# Substitutions in a minibinder against an archaeal PilT domain protein

The target was a PilT domain protein from Archaea: MSQVSRSTPLFVDTNAFVAVFNEDDTHHDAATELLDGIGAGEYAYGPLYTSRYVLSETATTLLYGVGHAEAVEAVATVRDSSSINLIDVDPHRFDVTVKQFEQYDDQSISFIDHMNATLAEEYDISHIFAFDDDFATLGLTRVPVDTGEV

The starting binder was: MSREGRKALTRLGAAIIFWGLEIQQRAKEEAGSEQGAEDLRRMREELERLRRLYERYLEEGPDSPEEIERQLRIQLEAYKAWKEEVERRARER

In silico complex, binder last:
């Protein structure tokens, strides 16, 4: 029987998008295979979420790492997608992130990684499409790193 | 393949991936609708064409970036047209 009704919500990190749009990225094959499998119904993840900050970081990273045309297209693709819920960060959400960032004074975890974690908690999202160890430290299950699909 | 050709092919690959995600999302939203079922069939047919085109470009070696760019442009225009049609039909409620 179909698993569509039991999909696991998934937050998408910057490095996942960068991996898809940059063929030279170490994680390119894993990222493309994971998303392709989600689209084919092989992996029961959905809805997909990300933040406007992730999109901003993705655009900047691709601009300098690959090229302007690739950055423009990545931004447009994510923004125009009906499949990815783009979360805005209002002052309250930003302040929550600031407080968390202050509390982790013995860690070198980026502000955006804290932002992703606080947004994921607000939306009851336990899984993140990411490769960075920091998300495990923040209590998220990394897909596919911790879950093994690819 | 040239660097520009590889970059263009990567963008085509990404377009294929996101088209697949859109099909999956649409399948969840359009269950039981006759118009939705037809839309999905057309989207799946286009996805299969794009996958075959992508594989052909990989197997035959480098193609000009201009050909890949043309296919990307055609696909983006088709996607925008389809999205506008679906949104227009939704407004009829």
């Amino acid at each position: 029987m179909s698993q569509v009704s039991r999909s696991t919500p998934l937050f998408v990190d910057t490095n996942a998008f960068v991996a898809v749009f940059n063929e030279d990225d170490t994680h390119h094959d894993a990222a493309t295979e994971l998303l392709d499998g989600i689209g084919a119904g092989e992996y029961a993840y959905g809805p997909l979420y990300t933040s406007r900050y992730v999109l901003s970081e993705t655009a900047t990273t691709l601009l300098y790492g690959v090229g302007h045309a690739e950055a423009v297209e990545a931004v447009a693709t994510v923004r125009d997608s009906s499949s990815i819920n783009l979360i805005d960060v209002d002052p309250h959400r930003f302040d929550v992130t600031v407080k968390q960032f202050e509390q982790y004074d013995d860690q070198s975890i980026s502000f955006i990684d804290h932002m992703n974690a606080t947004l994921a908690e607000e939306y009851d999202i336990s899984h993140i499409f990411a490769f960075d160890d920091d998300f495990a430290t923040l209590g998220l299950t990394r897909v596919p790193v911790d879950t093994g699909e690819v | 393949m040239s660097r520009e050709g590889r970059k263009a092919l990567t963008r085509l690959g990404a377009a294929i991936i996101f088209w697949g995600l859109e099909i999956q999302q649409r399948a969840k939203e359009e269950a039981g609708s006759e118009q939705g079922a037809e839309d999905l069939r057309r989207m799946r047919e286009e996805l299969e064409r794009l996958r075959r085109l992508y594989e052909r470009y990989l197997e035959e070696g480098p193609d000009s970036p201009e050909e890949i760019e043309r296919q990307l442009r055609i696909q983006l225009e088709a996607y925008k047209a389809w999205k506008e049609e679906v949104e227009r039909r939704a407004r009829e409620r």

All structures and outcomes here are a model's predictions, and none has been verified by measurement.

## Helix 1 and the target surface beneath it

Computed for the first mutant, K7D: much weaker binding to the target. The binder's K7 had rested against target V66 and E70 and hydrogen-bonded to the V66 backbone. Aspartate gave up those contacts and put a negative charge near E70, which probably added repulsion. The starting sequence remained the working design.

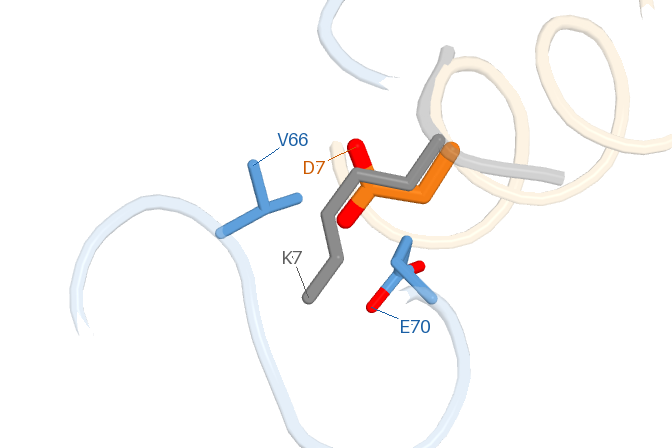
K7D beside target V66 and E70, with the old side chain in gray, the new one in orange and target residues in blue. Each close-up shows one of several predicted models, with close polar atoms joined by dashes; only those that persist from model to model count as bonds in the text.

Against the working design, R11Q was predicted to leave binding about the same, and it was not kept. Glutamine still lay against target E70 and E73 but lacked arginine's salt bridges to them, and binder E4 ended up near the like-charged E70. Reaching this patch seemed to matter more than pairing with its charges.

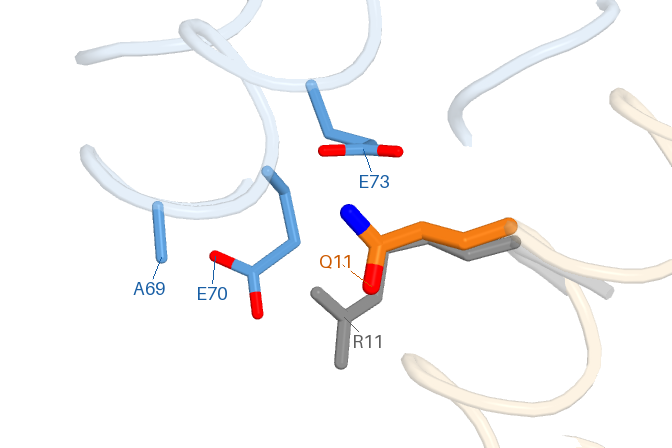
R11Q with target A69, E70 and E73.

For the L21W mutant, the modelled interface bound far worse. The leucine had nestled against target I38 and L48, with a backbone hydrogen bond to target S83. With tryptophan the binder could not be placed reliably, perhaps because the rigid double ring was too large for that space.

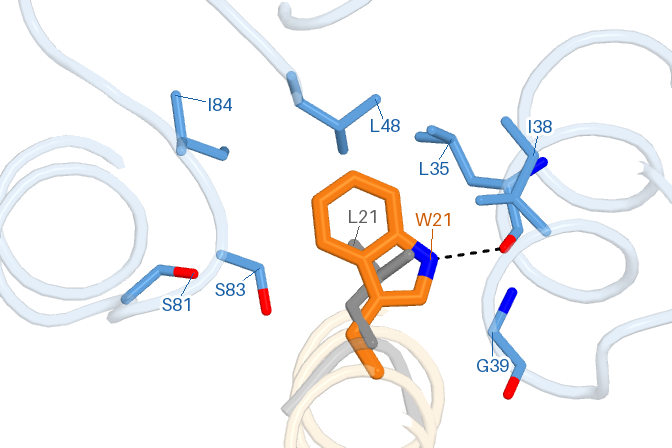
L21W among target L35, I38, G39, L48, S81, S83 and I84.

Taken on its own, G20L was predicted to favor binding, and it became the working design. Glycine had only grazed target G39, whereas leucine covered both G39 and A40. Nearby, binder F18 gained contact with target L35, and binder L21 with target G39. The extra nonpolar packing apparently outweighed the loss of the salt bridge between binder R11 and target E73. Leucine also favors a helix more than glycine does, which may have helped.

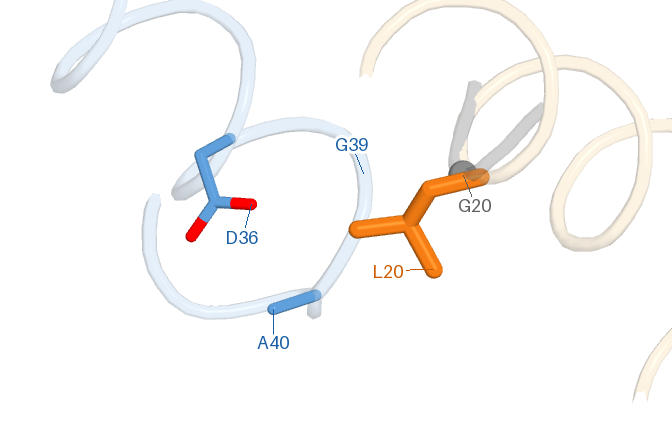
G20L with target D36, G39 and A40.

Once K7M was made, the predicted interaction was badly undermined. Methionine, roughly lysine's length but uncharged, stayed against target V66 while losing the backbone hydrogen bond and the contact with target E70. Binder E22 also stopped resting against target S82. A long hydrophobic chain alone did not seem to be enough at position 7.

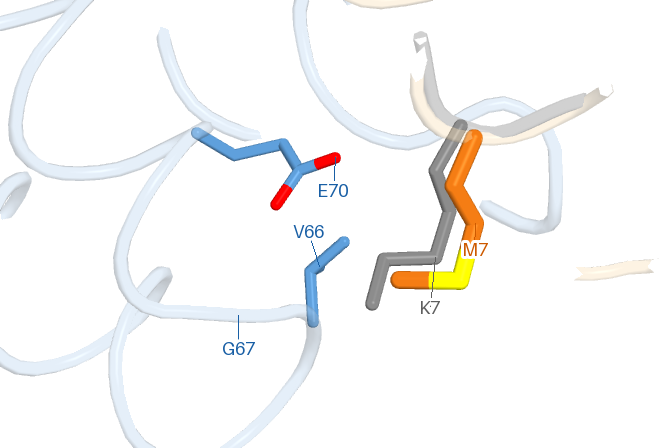
K7M with target V66, G67 and E70.

## Helix 3 beside target E73 and D80

Computed for K83R: essentially unaltered binding, so the lysine stayed. Arginine donated a hydrogen bond to the backbone of target D80, just as lysine had, suggesting that either long, basic side chain could do the job. An added contact between binder L20 and target D36 brought no evident benefit.

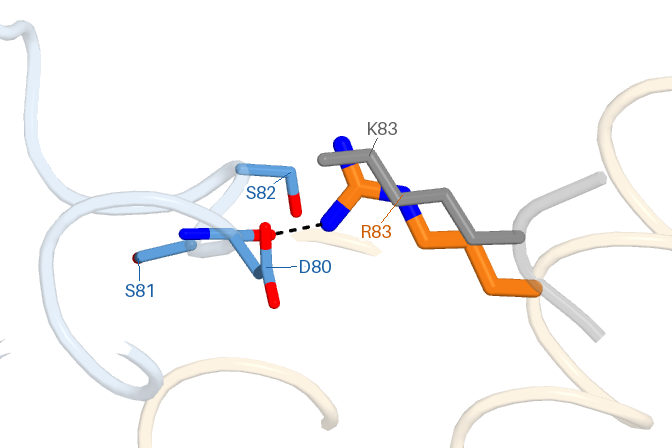
K83R with target D80, S81 and S82.

Against the working design, L76K was predicted to make a better binder, and it was carried forward with G20L. The leucine had made no lasting contact with the target, but lysine formed a salt bridge with target E73. The likely gain came from giving that glutamate a positive partner again, since its bridge to binder R11 had disappeared with G20L.

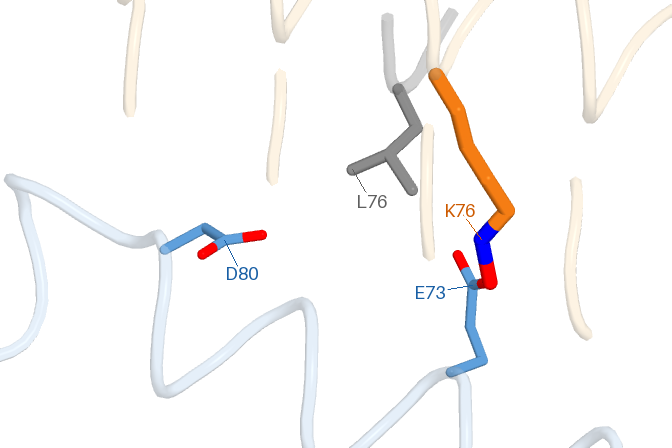
L76K with target E73 and D80.

## The N-terminal part of helix 1, between target E23 and E70

For the R11P mutant, predicted binding was far worse. Arginine had lain across target A69, E70 and E73, with a salt bridge to E70, while proline only brushed E73. Binder K7 also lost its hold on target V66 and E70, and a new hydrogen bond from binder T10 to target E23 did not compensate. Proline lacks the backbone NH that a helix relies on, so local distortion may have spread the damage.

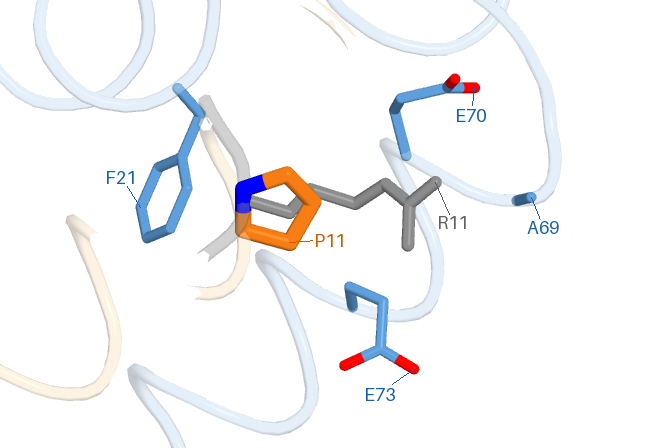
R11P with target F21, A69, E70 and E73.

Taken on its own, R6K appeared binding-neutral in the model and was not adopted. Arginine had leaned on target E23 and formed a salt bridge with it, whereas lysine hardly reached it. That ion pair probably contributed little, as is common when water competes for the charges.

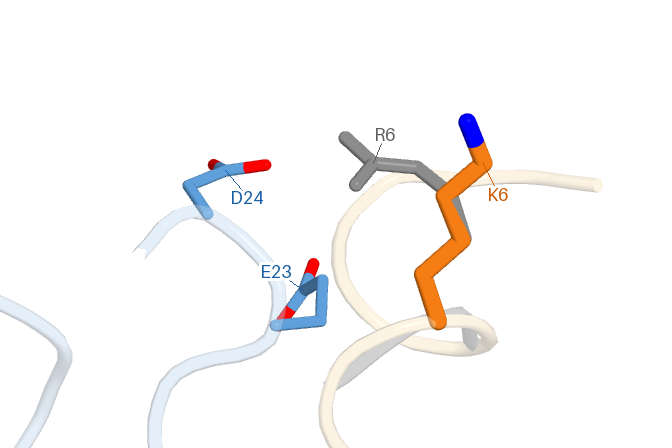
R6K with target E23 and D24.

With K7H in place, the predicted interaction was roughly preserved, and the working design kept its lysine. Histidine lost the backbone hydrogen bond but stayed against both target V66 and E70, while binder T10 gained a hydrogen bond to target E23. Aspartate and methionine had both lost the packing against E70, so a polar side chain able to sit beside that glutamate may be what counts.

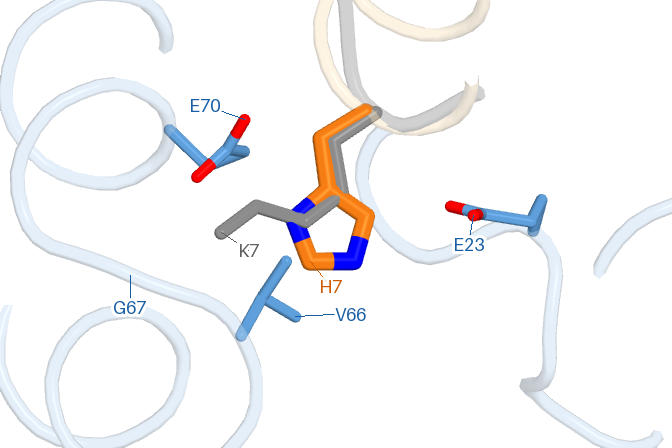
K7H with target E23, V66, G67 and E70.

Computed for T10R: much weaker binding. The compact threonine had fitted against target F21 and E23, and the mutant had no dependable bound arrangement. Although arginine could in principle pair with E23, there was probably too little room for it.

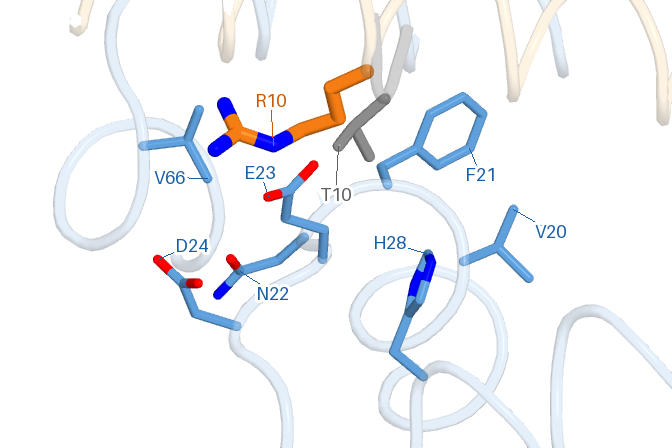
T10R among target V20, F21, N22, E23, D24, H28 and V66.

## The target's serine loop and hydrophobic patch

Against the working design, E22K was predicted to leave a far poorer binder. The glutamate had hydrogen-bonded to target S81, S82 and S83, including the backbone of S82 and S83. No convincing complex emerged with lysine. A carboxylate can accept hydrogen bonds from hydroxyls and backbone NH groups, while lysine's charged amine can only donate, which plausibly explained the loss.

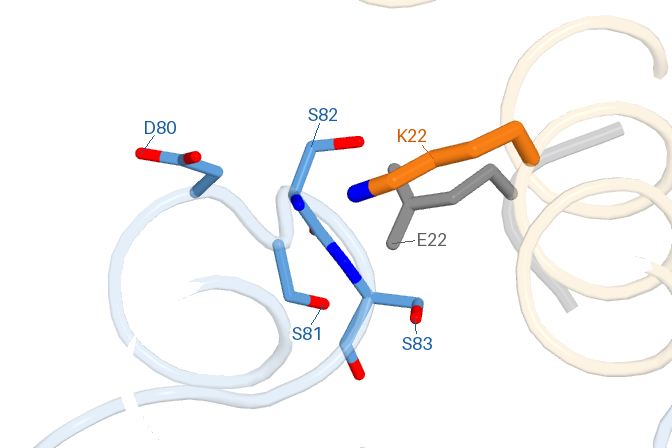
E22K laid onto the earlier design's pose, with target D80, S81, S82 and S83.

For the F18W mutant, the modelled interface bound far worse. Phenylalanine had sat in a largely hydrophobic pocket formed by target F17, F21, L35, T77 and I84. Tryptophan left the binder's position uncertain, suggesting that the pocket could not take a larger ring.

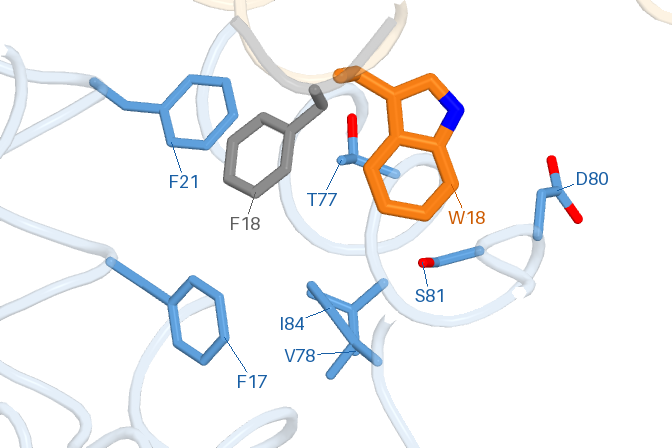
F18W laid onto the earlier design's pose, with target F17, F21, T77, V78, D80, S81 and I84.

By itself, Q24L was predicted to strongly disfavor binding. Glutamine had touched target G39 and hydrogen-bonded to the backbone of target I38. Leucine lay against I38 but could not make that bond, and binder L20 and L21 lost contact with target A40 and L48, respectively. The amide may have helped seat this stretch of helix.

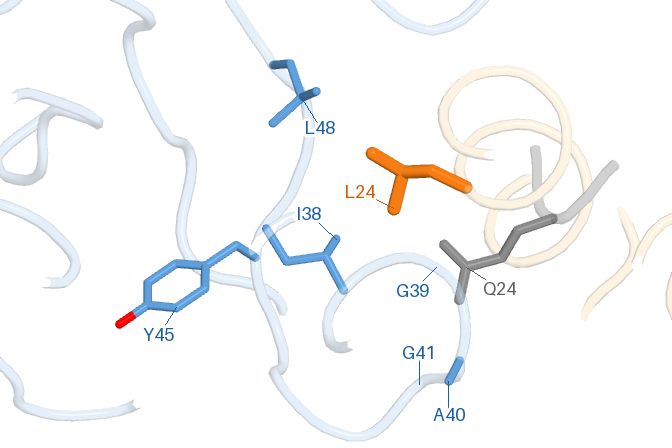
Q24L with target I38, G39, A40, G41, Y45 and L48.

Once R26I was made, the predicted interaction was strengthened, and the substitution joined the working design. Arginine had no persistent target contact, and isoleucine only skimmed target S82. Around it, binder Q25 gained contact with S82 and binder K83 hydrogen-bonded to it. However, binder E22 lost a hydrogen bond to S82, binder Q24 lost its bond to target I38, and binder L21 left target L48. These mixed changes did not clearly explain the improvement.

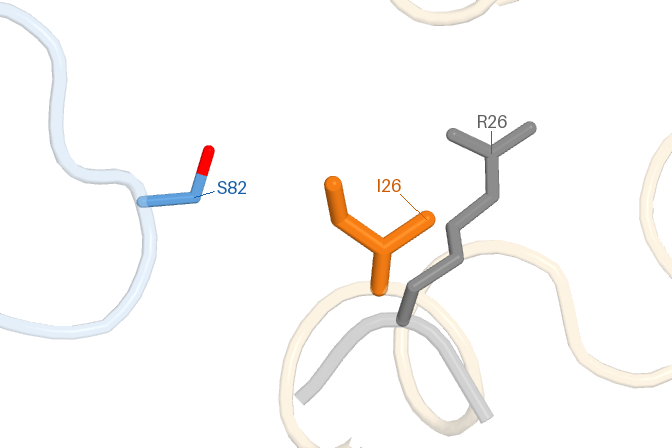
R26I beside target S82.

## Along the length of helix 1

Computed for R11N: much weaker binding. Arginine had spanned target A69, E70 and E73, and with asparagine no reliable binding mode was found. Glutamine had been tolerated, albeit in the starting design, so lost charge alone was an unlikely cause. Asparagine is a methylene shorter and less suited to a helix, drawbacks in reach and backbone preference that recall proline.

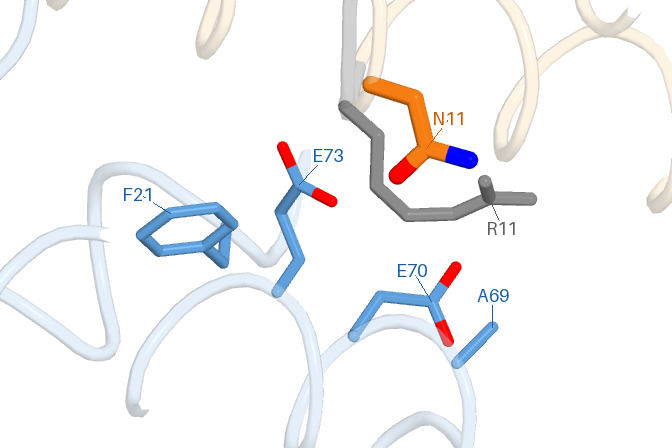
R11N laid onto the earlier design's pose, with target F21, A69, E70 and E73.

Against the working design, F18V was predicted to give a far poorer binder, with no well-defined placement on the target. Valine was presumably too small to fill the space among target F17, F21, L35, T77 and I84. Together with F18W, this suggested that the pocket demanded a particular size and shape as well as hydrophobicity.

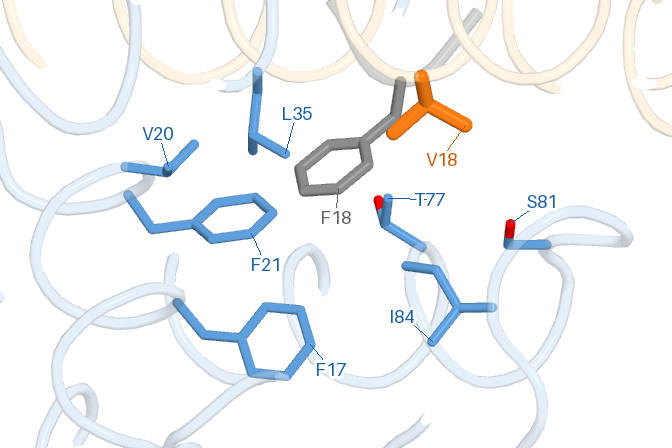
F18V among target F17, V20, F21, L35, T77, S81 and I84.

For the E29S mutant, the modelled interface bound much as before, and the substitution was left out. Glutamate had made only glancing contact with target S82, and serine had no consistent partner, as expected of a position at the rim.

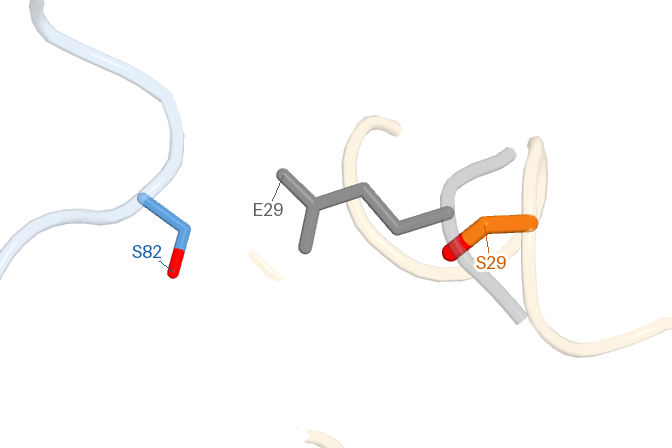
E29S beside target S82.

## The interface as a whole

The best design was G20L+R26I+L76K, predicted to bind far better than the start and with a confidently modelled interface: MSREGRKALTRLGAAIIFWLLEIQQIAKEEAGSEQGAEDLRRMREELERLRRLYERYLEEGPDSPEEIERQLRIQKEAYKAWKEEVERRARER

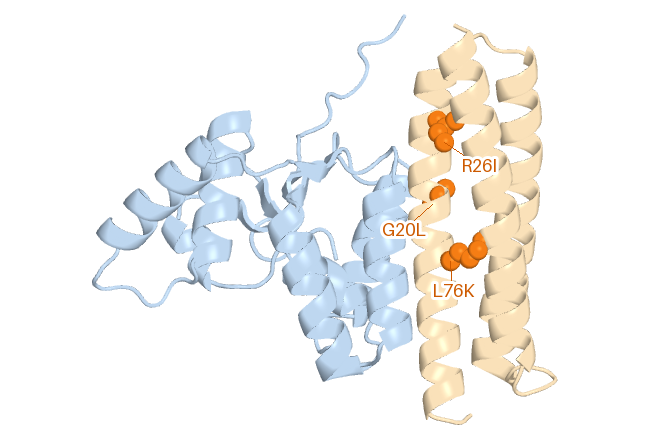
The final complex, with the target in pale blue, the binder in pale orange and side chains that differ from the start as orange spheres.

The predictions favor a binder whose helix 1 carries the interface with closely fitted side chains: phenylalanine at 18 in the hydrophobic pocket, leucine at 21 against target I38, leucine at 20 over target G39, and a compact threonine at 10 beside target F21. Around these, they favor glutamate at 22 for the serine loop and glutamine at 24 for the target backbone near I38 and G39.

Toward the target's acidic E70 and E73, the predictions favor lysine or histidine at binder position 7, a long polar residue such as arginine or glutamine at 11, and lysine at 76. Isoleucine is preferred to arginine at 26 for unclear reasons, while positions 6, 29 and 83 tolerated the substitutions tried. The predictions argue against extra bulk at 10 or 21, a larger or smaller residue at 18, charge reversal at 7 or 22, nonpolar replacements at 7 or 24, and short, helix-unfriendly residues at 11.